Designing a minibinder for Spirosoma thioredoxin

Our target is thioredoxin from Spirosoma: MVTKLNYSKERKQEVLLPVLLCFMPVDAHQHLMVNNLMEQLQPKITGRIQVLKIEEIVHPGVAQSFSVNQLPCFVLVWQGIELWRQVGFPTGNLLELLEDCLAKTN

We start from this minibinder: MSRREKLREILEQLKGVGAYMEEIVEGNQEEQKAIVVSSLLMIIRKIRKNVGEEKKKKADKIRKVLLKFDEIPASEILEKVYELIEIVEEAL

Predicted structure:
Amino acid sequence: MVTKLNYSKERKQEVLLPVLLCFMPVDAHQHLMVNNLMEQLQPKITGRIQVLKIEEIVHPGVAQSFSVNQLPCFVLVWQGIELWRQVGFPTGNLLELLEDCLAKTN
Amino acid sequence: MSRREKLREILEQLKGVGAYMEEIVEGNQEEQKAIVVSSLLMIIRKIRKNVGEEKKKKADKIRKVLLKFDEIPASEILEKVYELIEIVEEAL
């Protein structure tokens, strides 16, 4: 009964990694804090999650497509499916939250 | 919200994403393609819920191309934005 472990989901993940969208705050102090948080996180998730930073003043259509109304905001997506979001500065262990979300999508 | 109202909102989102993608193309900012692709994949799901079967198939073909965005230039992604706009405009 172990053959199901290799079922089709591995094929889909070869095409596109999950993406953590980081909608950056405008305030300079908060911006620095979020940058530091993301730099600490990124090496721990390299190869599993792609981290992208989105500056509010550049592209309103992108923020609107994710219904982002408050900054900072963190949205985890995979192939157009939102898996998780956090409005405001993350509380608790962000890495653990992301790993839990990824484990549930399968 | 009515189907027509949803499609108009989608169209405005596509136009905003398109403006961003135009800047990526003009600036040769290939590393930013993933932001636009992520947005477009979300938008395609909204389109599929609000259009008929023929347009769903067109949107699905575009989705399959976007899943391979690392293999295609930014200019091709911009073309897909324009194709999605056309699908939505025809559905209004």
């Amino acid at each position: 009964m172990v053959t199901k472990l290799n079922y089709s989901k591995e094929r889909k993940q070869e095409v596109l990694l999950p993406v953590l969208l980081c909608f950056m705050p405008v305030d300079a102090h908060q911006h620095l804090m979020v940058n530091n948080l993301m730099e600490q996180l990124q090496p721990k998730i390299t190869g599993r999650i792609q981290v992208l930073k989105i500056e509010e003043i550049v592209h309103p259509g992108v923020a609107q497509s994710f219904s982002v109304n408050q900054l900072p905001c963190f949205v985890l997506v995979w192939q157009g499916i939102e898996l998780w979001r956090q409005v405001g500065f993350p509380t608790g262990n962000l890495l653990e939250l992301l790993e839990d979300c990824l484990a549930k999508t399968n | 919200m009515s189907r027509r109202e949803k499609l108009r909102e989608i169209l405005e989102q596509l136009k905003g994403v398109g403006a961003y993608m135009e800047e990526i193309v003009e600036g040769n900012q290939e590393e930013q393609k993933a932001i636009v692709v992520s947005s477009l994949l979300m938008i395609i799901r909204k389109i599929r819920k609000n259009v008929g079967e023929e347009k769903k198939k067109k949107a699905d073909k575009i989705r399959k191309v976007l899943l391979k965005f690392d293999e295609i230039p930014a200019s091709e992604i911009l073309e897909k934005v324009y194709e999605l706009i056309e699908i939505v405009e025809e559905a209004l």

Every structure here is computed, and every verdict on binding is a prediction rather than a measurement.

We begin with Q32->E and V51->A together, and the result is predicted to bind more tightly than the starting design. Neither binder position, 32 in helix 2 or 51 in a loop, holds a steady contact before or after. Elsewhere, the binder's R63 gains a hydrogen bond to target Q79. The effect may be indirect, and we cannot credit either mutation alone. This variant becomes the working design.

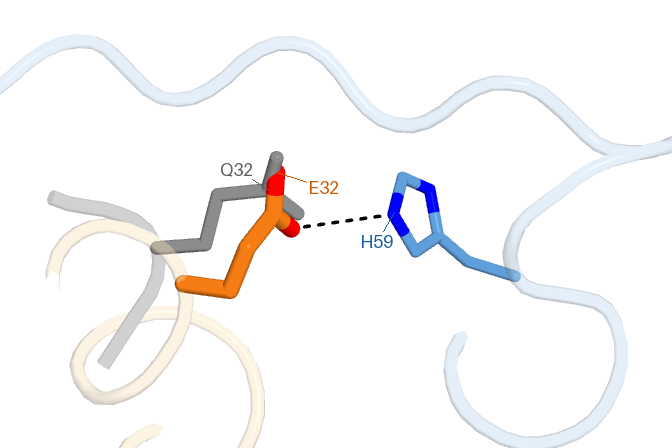
Q32->E with target H59, showing the old side chain in gray, the new one in orange and the target in blue. The close-ups each come from a single predicted structure, whose polar contacts are dashed; a bond that most other predictions lack is treated as absent in the text.

The variant with S38->L and M42->I, both in helix 2, is expected to be far less able to bind. Binder S38 only grazes the target's V19, L21, L52 and F66, while M42 lies against target F66 and G80. After the change, the complex cannot be modelled reliably. Branched side chains may fit poorly here, but either mutation could be responsible. We keep neither.

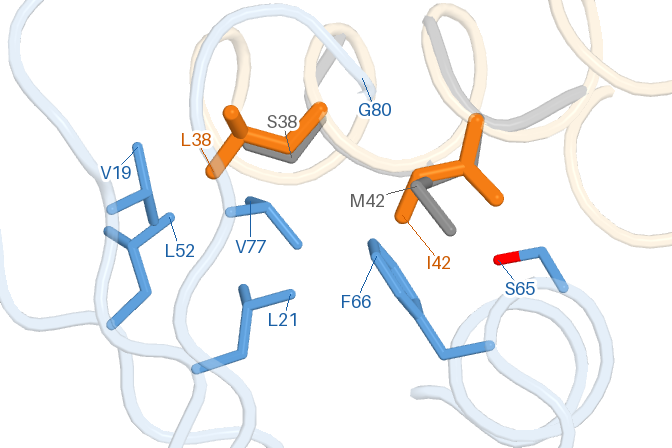
S38->L and M42->I, laid onto the earlier pose, with target V19, L21, L52, F66 and G80.

For predicted binding, S39->M is highly detrimental. This serine in the binder's helix 2 makes a hydrogen bond to target S65. Methionine gives up the hydroxyl for a long nonpolar chain, and no dependable binding arrangement emerges, which suggests that the small polar contact matters. The serine stays.

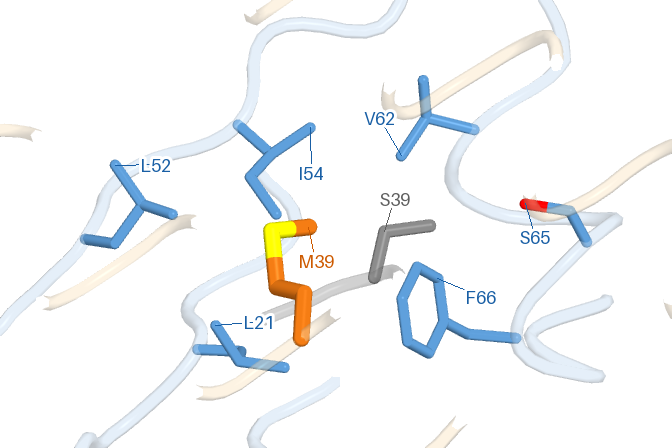
S39->M with target V62, S65, F66 and nearby residues.

Introducing S38->V and M42->L sharply decreases the predicted affinity. We start from the same faint contacts at binder position 38 and the same methionine against target F66 and G80, and again the binder's placement becomes uncertain. Both rejected pairs remove M42, which makes it a suspect, but both also put a branched hydrocarbon at 38.

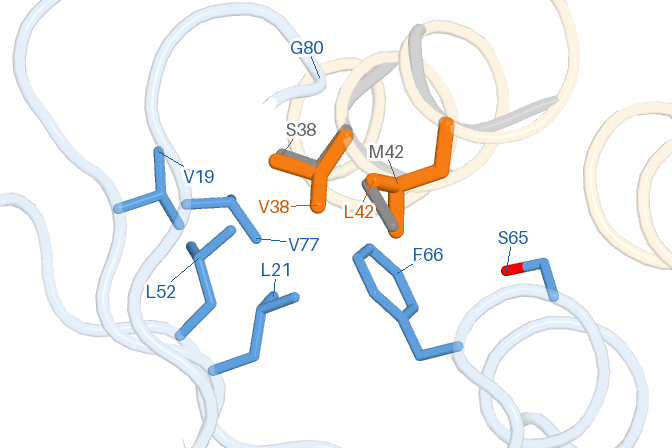
S38->V and M42->L, laid onto the earlier pose, with target V19, L21, L52, F66 and G80.

Now we evaluate I35->S, and the result is modelled as a much looser binder than the working design. From helix 2, the binder's I35 rests on a hydrophobic patch formed by target L52, I54 and V62. Serine is probably too small and polar to cover it, and the model finds no convincing way to dock the variant. We keep isoleucine.

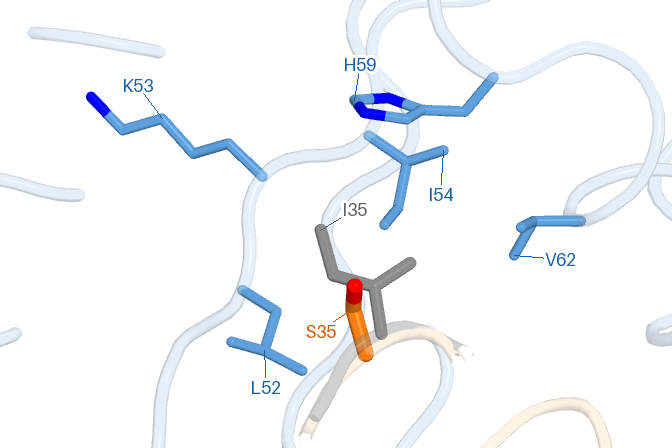
I35->S, laid onto the earlier pose, with target L52, I54 and V62.

The F69->L variant is predicted to leave the binder better able to bind. In a binder loop, F69 leans on target L16, whereas the smaller leucine has no lasting contact. So the contacts do not explain the gain. We carry L69 into the working design.

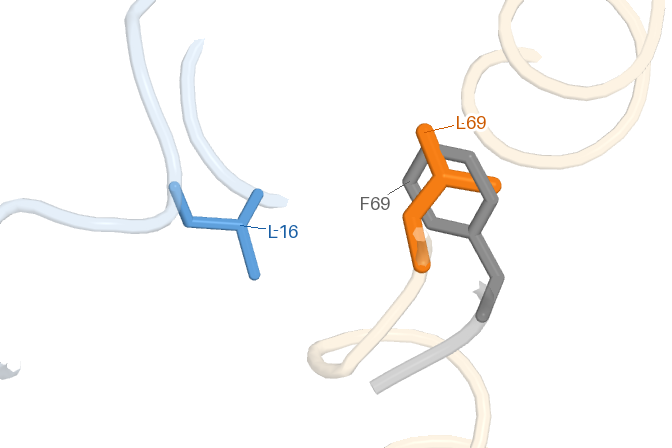
F69->L with target L16.

For binding, the pair A34->G and I43->V is computed to be detrimental. Each mutation trims a carbon from a side chain in the binder's helix 2. The contact of A34 with target L52 fades, as does that of I43 with target S65. Glycine also tends to destabilize helices. Any of these could contribute, and we drop both mutations.

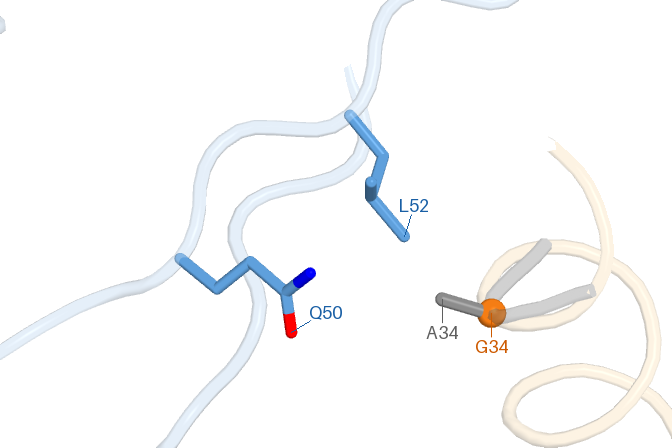
A34->G with target Q50 and L52.

Introducing L67->F leaves the predicted affinity about unchanged. In helix 3, the binder's L67 touches target L16 and Q79. Phenylalanine keeps these partners and also reaches target E14. There seems to be room for a ring, but the extra contact brings no clear benefit, so we stay with leucine.

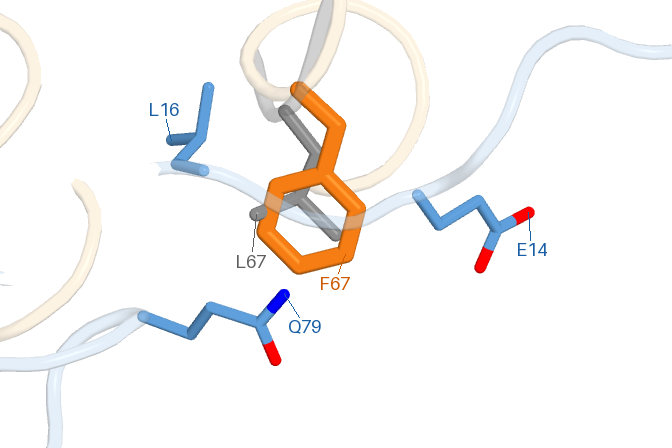
L67->F with target E14, L16 and Q79.

Next is S39->Y, which gives a far looser predicted binder. In the working design, this helix 2 serine nestles against target V62 and hydrogen bonds to target S65. Tyrosine has a hydroxyl too, but at the end of a large ring, presumably too far out to do the same job. The model cannot place this variant with confidence, and we discard it.

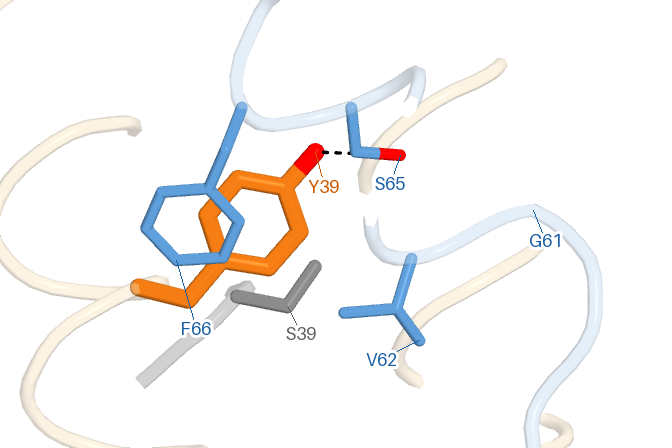
S39->Y with target G61, V62, S65 and F66.

The I35->Q variant is expected to be much less able to bind. Glutamine offers more bulk than serine did, yet again we lose any reliable picture of the complex. Taken together, the two variants suggest that the target's L52, I54 and V62 need a nonpolar partner. The binder keeps I35.

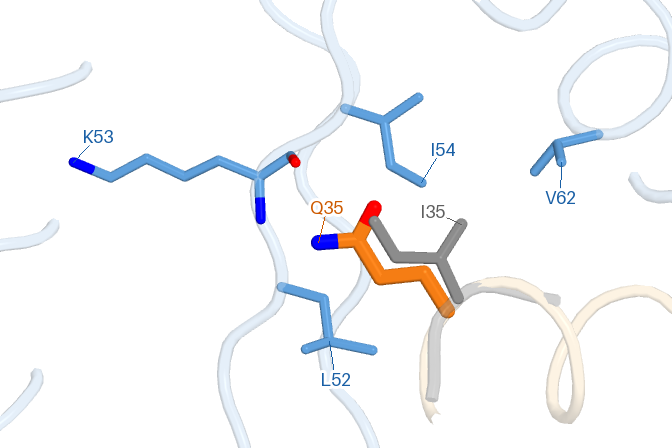
I35->Q, laid onto the earlier pose, with target L52, I54 and V62.

For predicted binding, L41->I is strongly detrimental. This helix 2 residue trades its contact with target Q79 for one with G80. Binder S38 now meets target F66, but binder A34 comes away from target L52, and binder R45 from target G80. Leucine and isoleucine are isomers, so the likely cause is shape: branching closer to the backbone may disturb how the helix sits. Leucine stays.

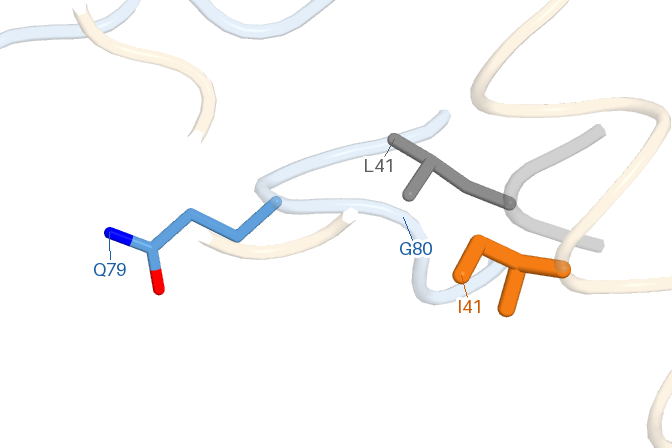
L41->I with target Q79 and G80.

Introducing R63->H greatly decreases the computed affinity. At this point the binder's R63, in helix 3, only brushes target Q79, and histidine does the same. Binder L41 even gains a contact with target G80. Arginine's charge or reach may matter, but the contacts do not account for so large a loss. We retain arginine.

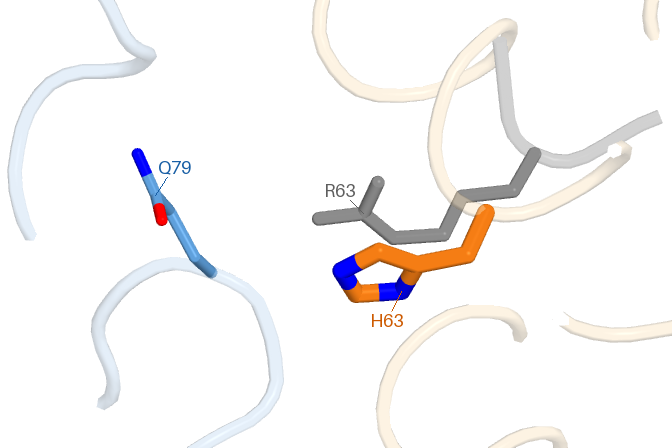
R63->H with target Q79.

We turn to S39->A, and the result is predicted to bind more loosely than the working design. Alanine touches target F66, but loses the serine's contact with target V62 and its hydrogen bond to S65. Since we have removed only a hydroxyl, that group appears to be useful, and being small is not enough. We keep S39.

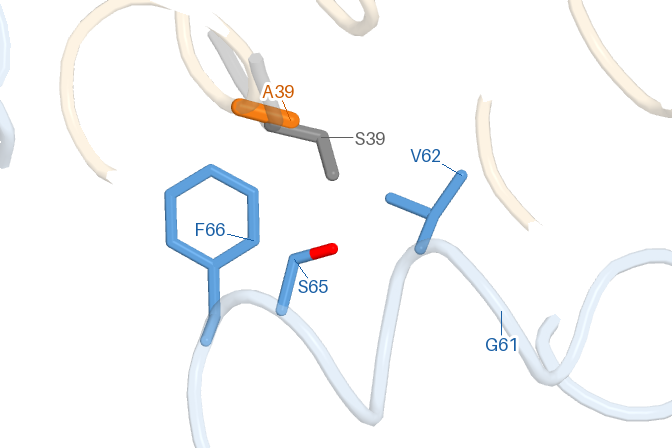
S39->A with target G61, V62, S65 and F66.

The Y20->H variant is modelled as far less able to bind. In helix 1, the binder's Y20 lies against target H59 and V62, while histidine retains only H59. Binder E32 gains a hydrogen bond to H59, and binder I35 touches it too. But binder V17 leaves target G61 and V62, and the bond from binder S39 to target S65 disappears. Those losses seem to outweigh the gains, and we set the variant aside.

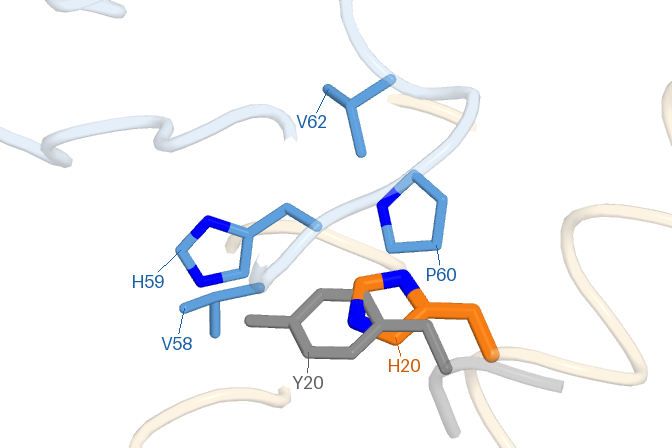
Y20->H with target V58, H59, P60 and V62.

For binding, S39->H is predicted to be detrimental. Histidine preserves the hydrogen bond to target S65 and presses against S65 and F66, though it loses V62. Binder E32 and I35 pick up target H59, while in helix 1, Q13 loses target Q64 and V17 loses target G61 and V62. The ring may keep the polar link at the cost of nudging helix 1 away. Serine remains.

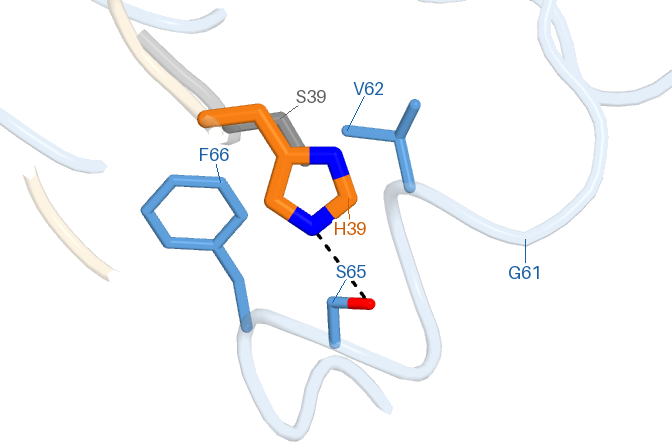
S39->H with target G61, V62, S65 and F66.

Introducing M42->W causes a large drop in predicted affinity. The binder's methionine sits against target F66. Tryptophan keeps that contact, reaches target E82 and hydrogen bonds to the backbone of target S65. The added contacts do not explain a loss, although a rigid, bulky ring may fit less comfortably than a flexible chain. We keep M42.

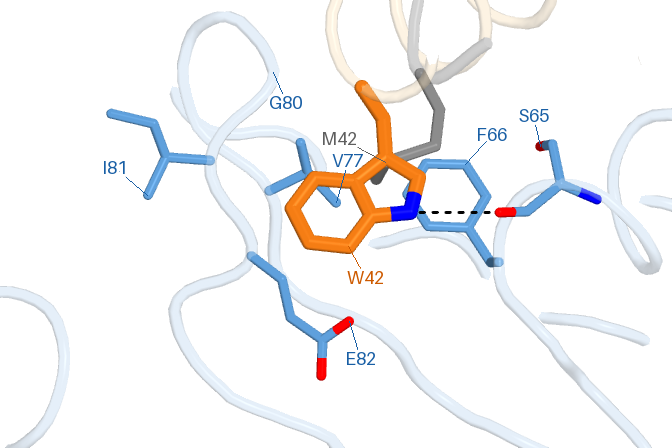
M42->W with target S65, F66, G80 and E82.

Now we evaluate S38->Q, and the result is a tighter predicted binder than the working design. Where the helix 2 serine only skims the target's V19, L21, L52 and F66, glutamine settles against the strand residues V19 and L21. Its longer chain, unbranched near the backbone, plausibly fills space that serine leaves open. Leucine and valine were tried here only alongside mutations of M42, so we cannot compare them directly. We carry Q38 forward.

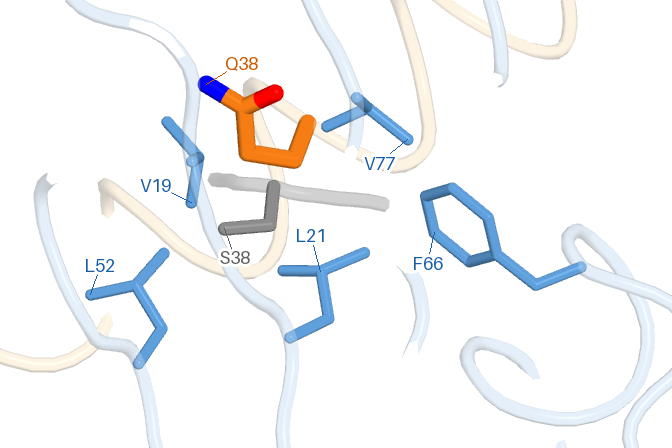
S38->Q with target V19, L21, L52, F66 and V77.

The Y20->D variant is predicted to be far better able to bind. In place of tyrosine's contacts with target H59 and V62, aspartate sits against H59, P60 and G61 and hydrogen bonds to the backbone of G61 and V62. Those residues begin a target helix, where exposed backbone NH groups suit a short, negatively charged side chain. That could explain why aspartate helps where histidine does not.

The binder also shifts on the target. Its I24 and I35 now touch target H59, and its E32 hydrogen bonds to that residue. Meanwhile binder Q13 leaves target Q64, binder I43 leaves target S65, and binder K46 loses its bond to the S65 backbone. The gain may therefore reflect the whole rearrangement. We keep D20.

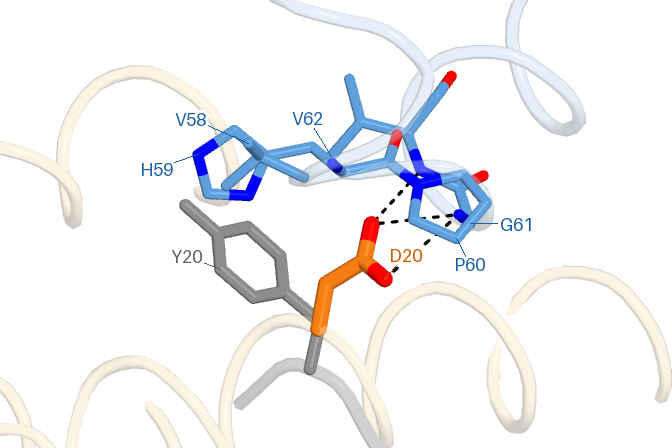
Y20->D with target H59, P60, G61 and V62.

Our best design thus combines Y20->D, Q32->E, S38->Q, V51->A and F69->L. It is predicted to bind far better than the starting design, with a confidently modelled interface.

Here is its sequence: MSRREKLREILEQLKGVGADMEEIVEGNQEEEKAIVVQSLLMIIRKIRKNAGEEKKKKADKIRKVLLKLDEIPASEILEKVYELIEIVEEAL

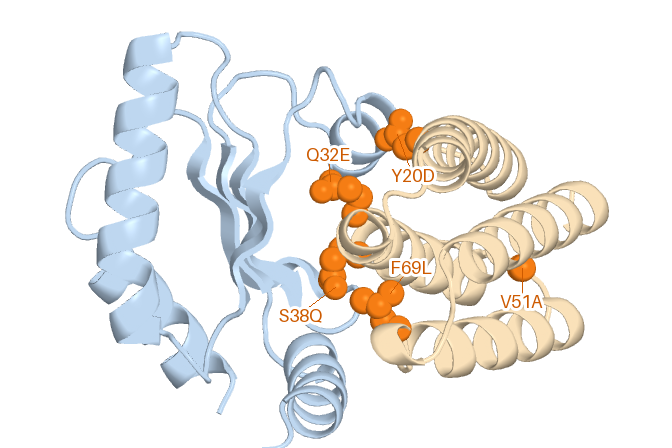
The whole final complex, with the target in pale blue, the binder in pale orange and the side chains that differ from the start as orange spheres.

So what does this target want? The predictions favor a binder whose helix 2 carries much of the interface. They favor a hydrophobic side chain, isoleucine, at 35 against target L52, I54 and V62, and the reach of glutamine at 38 toward target V19 and L21. They prefer serine's small hydroxyl at 39 for target S65, leucine at 41 by target Q79, and flexible methionine at 42 by target F66 and G80. In helix 1, they favor aspartate at 20, bonding to the backbone of target G61 and V62.

Around this core, the final model has binder I24 and E32 at target H59, and binder R45 at target G80 and I81. In the binder's loop, L69 now touches target V15, D70 meets target R11 and the K12 backbone, and E71 forms a salt bridge with K12, though these contacts are not tested individually.

The predictions argue against polar residues at binder position 35, any of the tested replacements for S39, isoleucine at 41, tryptophan at 42, histidine at 20 or 63, and trimming 34 and 43 together. Extra bulk or an extra contact is not enough. What they favor is a side chain whose shape and chemistry suit the patch it faces.